# An antibody Fv against malonate decarboxylase acyl carrier protein

The starting design, an antibody Fv, sat across a helix of the malonate decarboxylase acyl carrier protein from Bacillaceae. VH covered the helix's polar face and reached a neighbouring strand, while VL covered its hydrophobic face. All structures and binding changes here were computed from predicted interfaces, not measured.

Target: MEKISYTFPATKQIEHFAHVGVVGSGDLEVIIKPTNHSKTNITIRTGIRGYKTIWESVIHRFFQEHDISAEVKINDFGATPGVVKLRLEQALEVCCHDKYNKN

Starting design: VH: EVKLVESGGGLVQPGGSLRLSCATSGFTFKNFHMAWVRQPPGKALEWLAFIFAESFSSTTDYSASVKGRFTISRDNSQSILYLQMNTLRAEDSATYYCARYDLQDPDKNYWGQGTLVTVSA VL: QVLMTQTPLSLPVSLGDQASISCRSSQSLLDLMGFTSLEWYLQKPGQSPKLLIYKVSNRASGVPDRFSGSGSGTDFTLKISRVEAEDLGVYYCFQLLIDPGTFGGGTKLEIK

Co-folded model of the target and the binder:
């Protein structure tokens, strides 16, 4: 499996752990753990090689405006675009509901 | 104003080494992905190497034609991109371009004017 | 690596003609966001390449509306509705969705 790592500065604390998706073909497992490190640290494990630029686009889309101090783990088992979007939206809603839906 | 200025090209013998530099200005260098692209005289463009921004751990990727011989690297404090070229061959003779890439907004992509590398016995 | 096949290799035209350039990728260029990532570049003689089209059909800043891109999956087309002298040069399709990036072989647009 290929491993990809991303780190961004963050200023906002979150209180809720999130764990969505399962270990299975065609699914995406997403784990978001609150931290006090003032950064978003993202680790991706994927069964598909050559997707670094694709994952850059995904991470930018979903975490650019979520300024959260957290450890994020993403395990990709060949998820389709629809599953990727669903699981990331679910995880962000669980961990960040008050902040994400404030307006 | 964005500027990318390649340097370090020249004449080198087969089996030799050369280090290309791309001096950058007018943008926050560490926030951008960077690439090297070459073009042999009269031939097509060839993508060689890509290096991600600092926030993406400056991860690298290479075309098969240069993997293991060329190394892309960046100095974010000096805003300089490098290409170390080892074990040079005649087919490496080309104009080498440095490029800035924004995967989200390709309108922000920018190319230098190139530096010529000639590998000749 | 994704193979990008351009046709024709050379396209002689008269000024004012329509021109059409084809690009085929060996793999789908659909990303995980549902967008297709295919770019077109023009390289004029003695110049660096300049972006014309990104994400199949979006014109880059300053590109005239006589340029249009279309296609999906693995088959893509660049059209020039009325060729002008400033349009002459070599056109490249390009993908950077699937590592490493790859260019097509180029299409030289030239006057008959």
């Amino acid at each position: 499996m290929e491993k990809i790592s991303y780190t961004f500065p963050a200023t906002k604390q979150i209180e809720h752990f999130a764990h969505v998706g399962v270990v299975g073909s065609g699914d995406l497992e997403v784990i978001i753990k609150p931290t006090n490190h003032s950064k978003t640290n993202i680790t991706i494990r994927t069964g598909i090689r050559g997707y670094k630029t694709i994952w850059e686009s995904v991470i930018h889309r979903f975490f650019q405006e979520h300024d959260i101090s957290a450890e994020v783990k993403i395990n990709d088992f060949g998820a389709t675009p629809g599953v990727v979007k669903l699981r990331l939206e679910q995880a962000l809603e669980v961990c960040c509901h008050d902040k994400y839906n404030k307006n | 104003e964005v500027k990318l200025v390649e340097s370090g090209g020249g004449l080198v013998q087969p089996g030799g080494s050369l280090r290309l530099s791309c001096a950058t200005s007018g943008f926050t260098f560490k926030n951008f992905h960077m690439a090297w692209v070459r073009q042999p005289p009269g031939k097509a463009l060839e993508w060689l190497a890509f290096i991600f921004a600092e926030s993406f751990s400056s991860t690298t990727d290479y075309s098969a034609s240069v993997k293991g011989r060329f190394t892309i690297s960046r100095d974010n404090s000096q805003s300089i991109l490098y290409l170390q070229m080892n074990t040079l061959r005649a087919e490496d003779s080309a104009t080498y371009y440095c490029a800035r890439y924004d995967l989200q907004d390709p309108d922000k992509n920018y190319w230098g004017q190139g530096t010529l590398v000639t590998v000749s016995a | 690596q994704v193979l990008m096949t351009q046709t024709p290799l050379s396209l002689p035209v008269s000024l004012g003609d329509q021109a059409s350039i084809s690009c085929r990728s060996s793999q789908s260029l659909l990303d995980l966001m549902g967008f297709t990532s295919l770019e077109w570049y023009l390289q004029k003689p003695g110049q660096s390449p300049k972006l014309l089209i990104y994400k199949v059909s979006n014109r880059a800043s300053g590109v005239p509306d006589r340029f249009s891109g279309s296609g999906s999956g693995t088959d893509f087309t660049l059209k020039i509705s009325r060729v002008e002298a400033e349009d002459l040069g070599v056109y490249y399709c390009f993908q950077l969705l699937i590592d490493p990036g790859t260019f097509g072989g180029g299409t030289k647009l030239e006057i008959k």

Numbering runs sequentially along each chain. Target Lys52, Thr53 and Glu56 lay in the middle of the site, with Ile54, Trp55 and Val58 beneath VL.

## The helix and its neighbouring strand

The first variant was VH Q104L + VL L96I. VH Gln104, in CDR-H3, had hydrogen-bonded to target Glu56 and Ser57 and rested against His60. VL Leu96, in CDR-L3, had met target Thr53 through packing and a backbone hydrogen bond. Predicted affinity decreased relative to the starting design. VH Leu104 touched target Ser57 and His60 without hydrogen bonding, and VL Ile96 kept only the backbone bond. Either loss could have mattered.

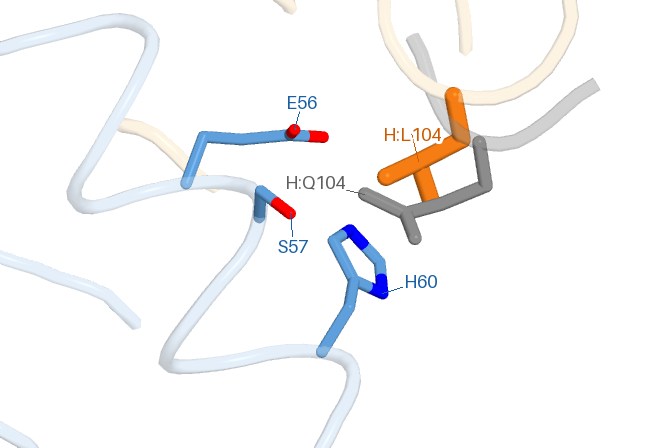
VH Q104L, with the old side chain gray, the new one orange, and target Glu56, Ser57 and His60 blue. Dashes in these pictures mark polar contacts in a single prediction; the discussion ignores those that don't recur across predictions.

VH S57H + VH Q104K + VL L96N changed the same two positions along with VH Ser57, a CDR-H2 residue bonded to the backbone of target Ser5. All told, this variant was predicted to bind far more weakly. It could not be placed reliably, leaving no contacts to interpret.

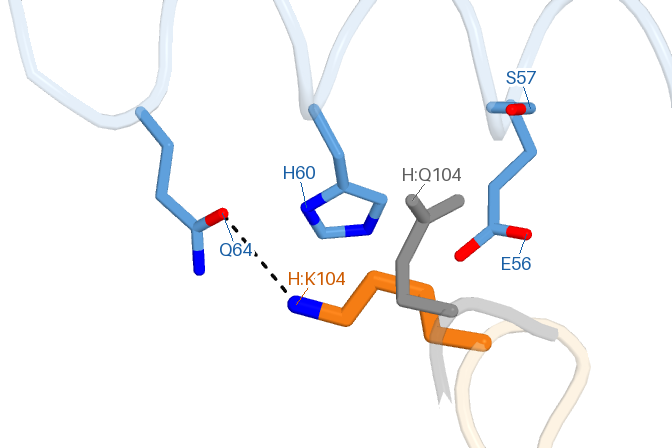
VH Q104K beside target Glu56, Ser57, His60 and Gln64.

In VH F52L + VL L96N, the replacement beside target Thr53 was paired with removal of a CDR-H2 ring that had lain across target Lys52, Thr53 and Glu56. Per the model, binding moved sharply downward. The pose was uncertain, and neither replacement could be blamed individually.

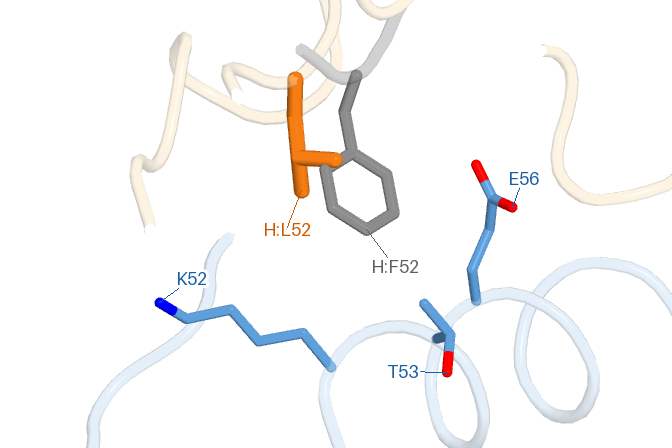
VH F52L beside target Lys52, Thr53 and Glu56.

VH F56L + VH L103R altered two hydrophobic contacts: VH Phe56 against target Tyr6, Phe8 and Glu56, and VH Leu103 against target Thr53 and Glu56. Predicted affinity fell steeply, and no dependable complex emerged. Losing a ring that bridged strand and helix may have contributed, as may fitting in a long, charged arginine.

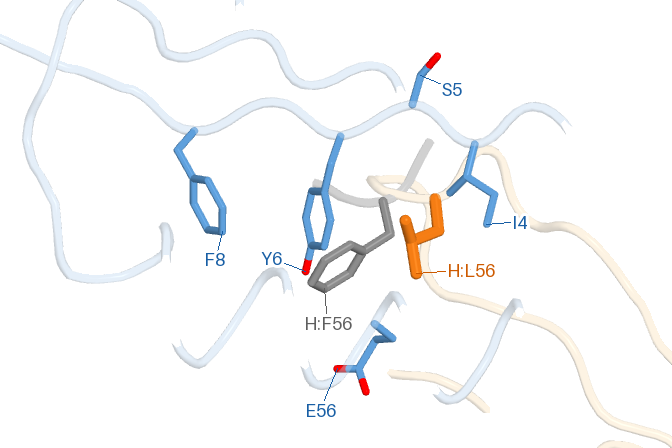
VH F56L beside target Tyr6, Phe8 and Glu56.

VH S55R + VH Q104Y combined a change near target Glu56 and His60 with one at the strand, where VH Ser55 had paired backbones with target Thr7 and touched Phe8. Overall, the variant was expected to bind more weakly. VH Arg55 kept the backbone bond but lost target Phe8. VH Tyr104 bonded to target Glu56 and packed against it and His60, but lost Ser57. The added bulk apparently did not repay those losses.

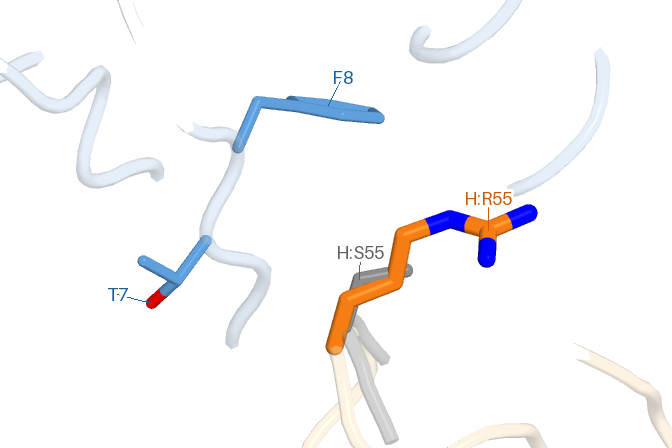
VH S55R beside target Thr7 and Phe8.

## The hydrophobic face and the flanking contacts

VH S55K + VL L97F changed that strand-pairing serine together with VL Leu97, which had leaned on target Ile54 and bonded through its backbone to Thr53. Modelled binding moved far below the current lead, still the starting design. Both side chains grew, but without a trustworthy pose, crowding remained a guess.

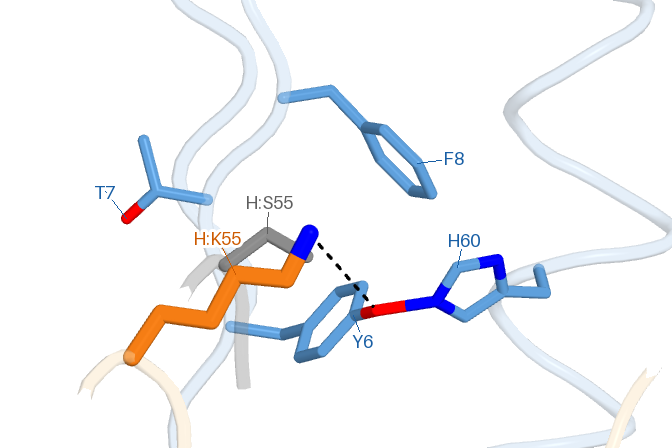
VH S55K beside target Tyr6, Thr7, Phe8 and His60.

Next came VH Q104T + VL L32F, which shortened the hydrogen-bonding glutamine and enlarged a CDR-L1 leucine nestled among target Ile54, Trp55, Val58, Pro81 and Val84. Computed affinity decreased. VL Phe32 gained target Tyr51 but lost Val84, and VH Phe56 picked up target His60. VH Thr104 made no lasting contact, suggesting that it was too short to reach the helix.

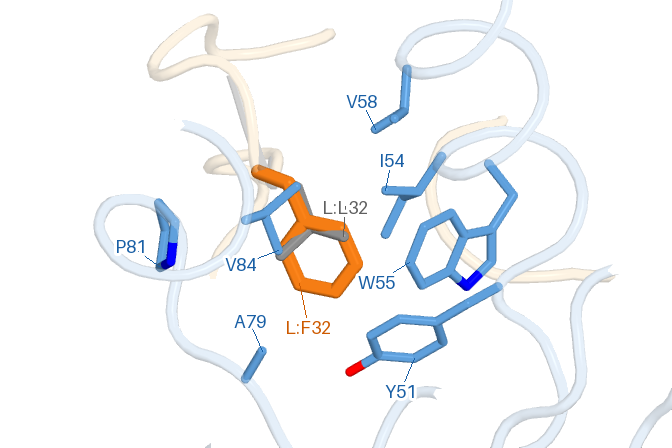
VL L32F among target Tyr51, Ile54, Trp55, Val58, Pro81 and Val84.

VH F56W + VL L32M + VL D99P altered the bridging ring, that same leucine and a CDR-L3 aspartate. VL Asp99 had paired backbones with target Gly50 and formed a salt bridge with Lys52. Taken together, the replacements gave much weaker predicted binding, with no convincing arrangement. Proline lacks both a carboxylate and a backbone NH, so it plausibly suited this polar site poorly.

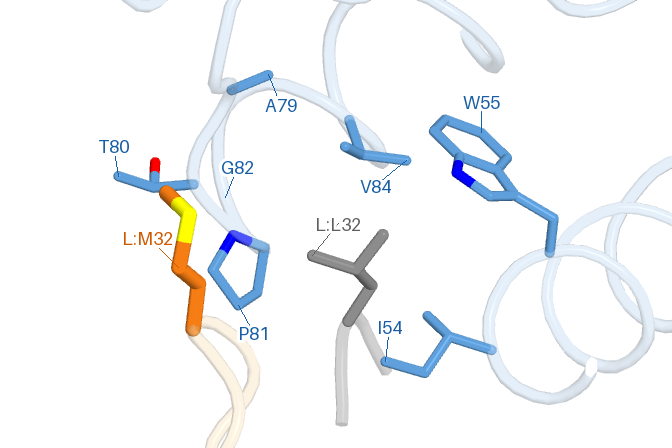
VL L32M, laid onto the earlier design's pose, near target Ile54, Trp55, Pro81 and Val84.

## Around target Lys52, Thr53 and Glu56

VH H33R + VH F52L + VH Y101H involved all three VH loops. VH His33 had hydrogen-bonded to target Glu56, VH Phe52 had covered target Lys52, Thr53 and Glu56, and VH Tyr101 had made no persistent contact. Per the model, binding moved sharply upward, and this became the current lead.

VH Arg33 formed a salt bridge with target Glu56, and both packed against and hydrogen-bonded to Thr53. VH Leu52 only grazed target Glu56, and VH His101 stayed out of steady contact. Elsewhere, VH Phe50 gained target Lys52, VH Phe56 gained target His60, and VL Asp99 bonded to the backbone of target Thr53. In exchange, target Glu56 lost its packing with VH Leu103 and its bond to VH Gln104, and VL Leu96 lost its backbone bond.

Arginine's reach and charge suit a glutamate beside a hydroxyl group, and the smaller leucine may have made room for it. That would explain why VH F52L fared differently here than before, although no replacement was tested alone.

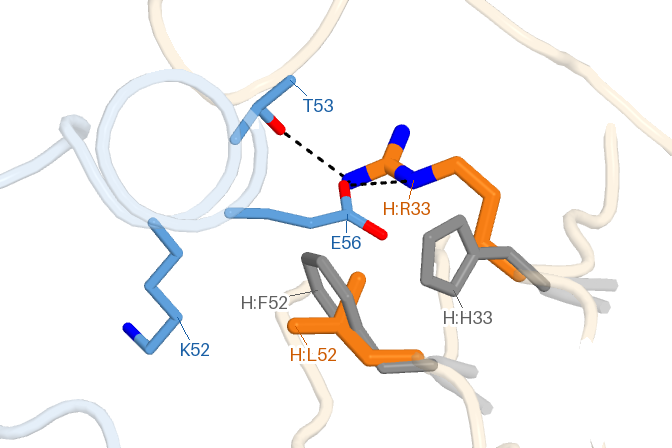
VH H33R + VH F52L beside target Lys52, Thr53 and Glu56.

On that background, VH F50L + VH S55Y replaced the ring now against target Lys52 and the serine now touching target Tyr6 while paired with Thr7. Predicted affinity dropped greatly relative to the current lead. The pose was unresolved, though leucine may have offered the lysine's aliphatic stem less support.

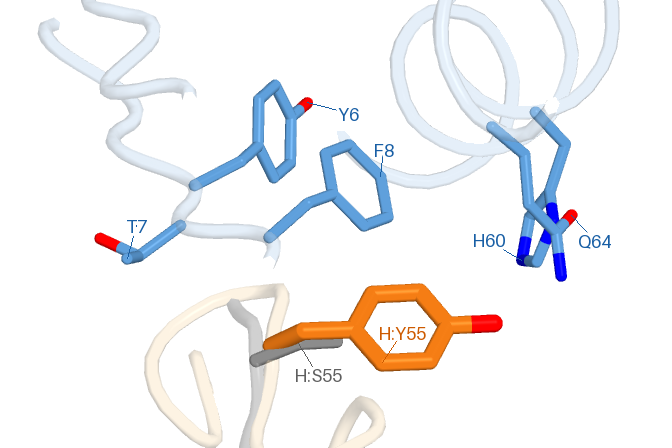
VH S55Y beside target Tyr6, Thr7, Phe8 and His60.

VL L96N + VL L97M changed adjacent leucines, the first now only brushing target Thr53 and the second still against Ile54. All told, the variant was predicted to bind more strongly, and both replacements were carried forward. VL Asn96 remained marginal, VL Met97 kept target Ile54, and VL Asp31 newly packed against that isoleucine. Flexible methionine may have let the loops settle, but the contacts explained little. VL L96N had appeared in two much poorer variants, so its effect probably depended on its company.

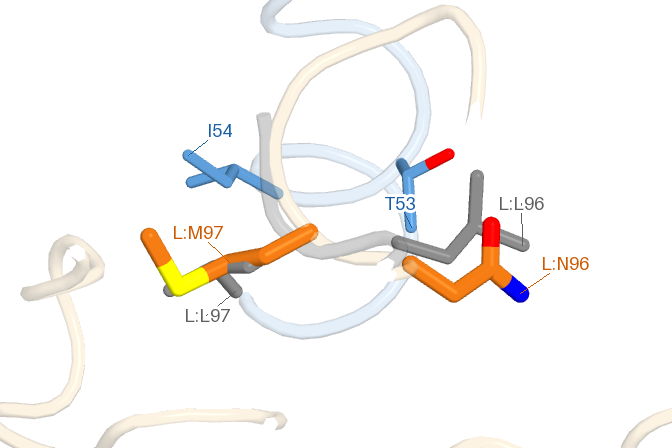
VL L96N + VL L97M beside target Thr53 and Ile54.

## CDR-H2 and the VL loops

VH F50Y + VL G34D added a hydroxyl to the ring on target Lys52 and a charged side chain where glycine had skimmed target Pro81. Modelled binding moved steeply downward, and the Fv had no reliable placement. An aspartate near hydrophobic surface, or the loss of glycine's backbone freedom, could have been costly.

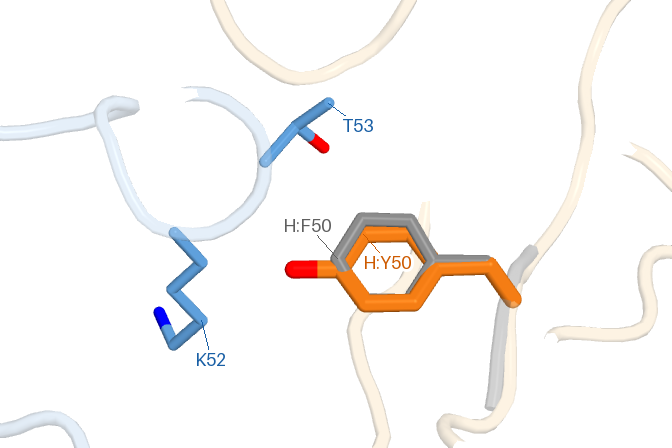
VH F50Y, laid onto the earlier design's pose, near target Lys52 and Thr53.

VH F50Y + VH S55D + VH F56T changed the contacts with target Lys52 and Thr7, along with the ring now spanning target Tyr6, Glu56, Ile59 and His60. Computed affinity decreased greatly. No clear pose was found, but threonine seemed unlikely to fill the space phenylalanine had occupied.

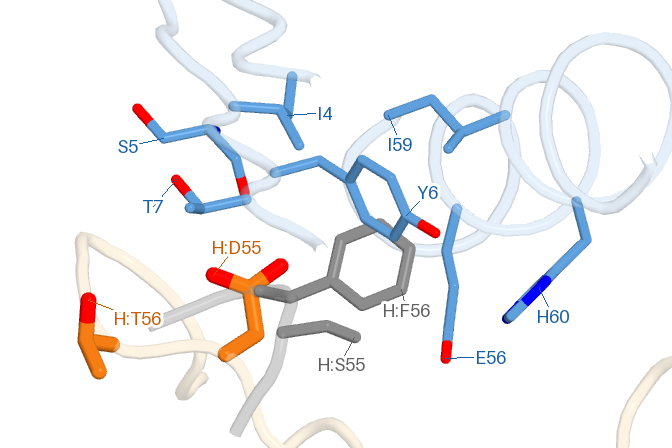
VH S55D + VH F56T, laid onto the earlier design's pose, near target Tyr6, Thr7, Glu56, Ile59 and His60.

VH F56M + VL D99R replaced that ring and the aspartate hydrogen-bonded to target Gly50, Lys52 and Thr53. Altogether, the variant was expected to bind far more weakly. Its geometry was uncertain, but arginine presumably could not stand in for a carboxylate accepting hydrogen bonds at the start of a helix.

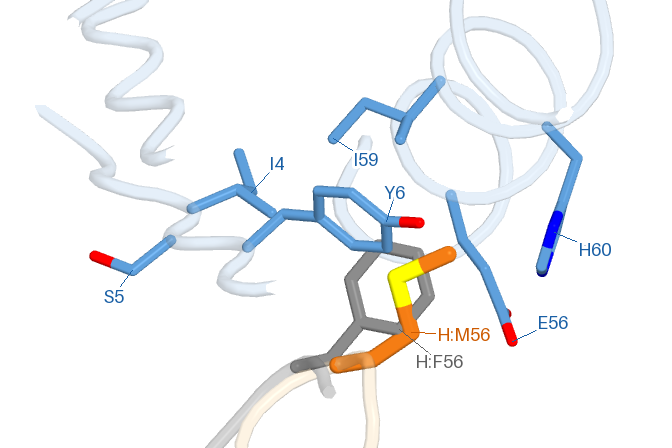
VH F56M, laid onto the earlier design's pose, near target Tyr6, Glu56, Ile59 and His60.

VH L52F + VH S55Q + VL M33L restored a ring where leucine had grazed target Glu56, lengthened the strand-pairing serine, and replaced a methionine lying on target Val58, Arg61 and Phe62. Per the model, binding moved far downward. Yet VH Phe52 regained its original contacts, VL Leu33 kept the methionine's partners, and VH Gln55 kept the backbone bond, though not target Tyr6. These contacts hardly explained so large a fall; crowding of VH Arg33 by the ring was one possibility.

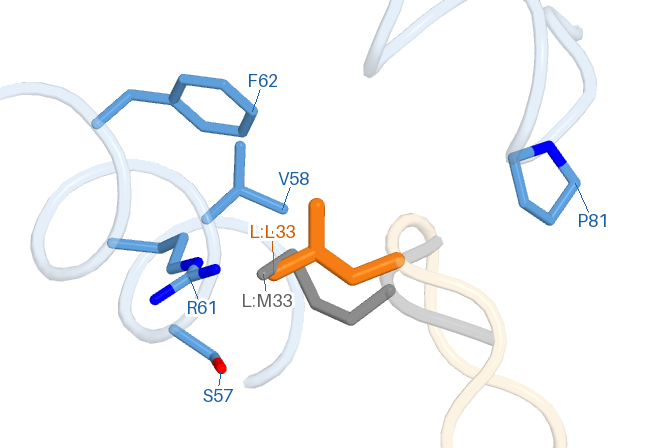
VL M33L beside target Val58, Arg61 and Phe62.

## The interface as a whole

The best design carried VH H33R + VH F52L + VH Y101H + VL L96N + VL L97M. It was predicted to bind far better than the start, with a confidently modelled interface.

Final design: VH: EVKLVESGGGLVQPGGSLRLSCATSGFTFKNFRMAWVRQPPGKALEWLAFILAESFSSTTDYSASVKGRFTISRDNSQSILYLQMNTLRAEDSATYYCARHDLQDPDKNYWGQGTLVTVSA VL: QVLMTQTPLSLPVSLGDQASISCRSSQSLLDLMGFTSLEWYLQKPGQSPKLLIYKVSNRASGVPDRFSGSGSGTDFTLKISRVEAEDLGVYYCFQNMIDPGTFGGGTKLEIK

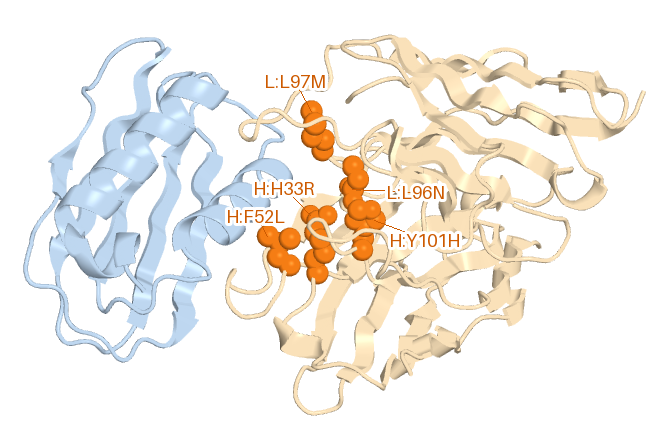
The final complex, with the target pale blue, the binder pale orange, and side chains that differ from the start as orange spheres.

At the centre, the predictions favored a long, positive side chain at VH 33 against target Thr53 and Glu56, accompanied by leucine at VH 52. Around it, they favored keeping phenylalanine at VH 50 on target Lys52 and at VH 56 between strand and helix, a small serine at VH 55 beside target Thr7, and aspartate at VL 99 where the helix begins. The hydrophobic face suited nonaromatic, nonpolar side chains: VL Leu32, Met33 and Met97.

Variants that enlarged VH Ser55, or replaced VH Phe50, VH Phe56, VH Gln104 or VL Asp99, were consistently predicted to bind less well. Those were the changes to avoid, with the caution that each was only ever seen alongside other replacements.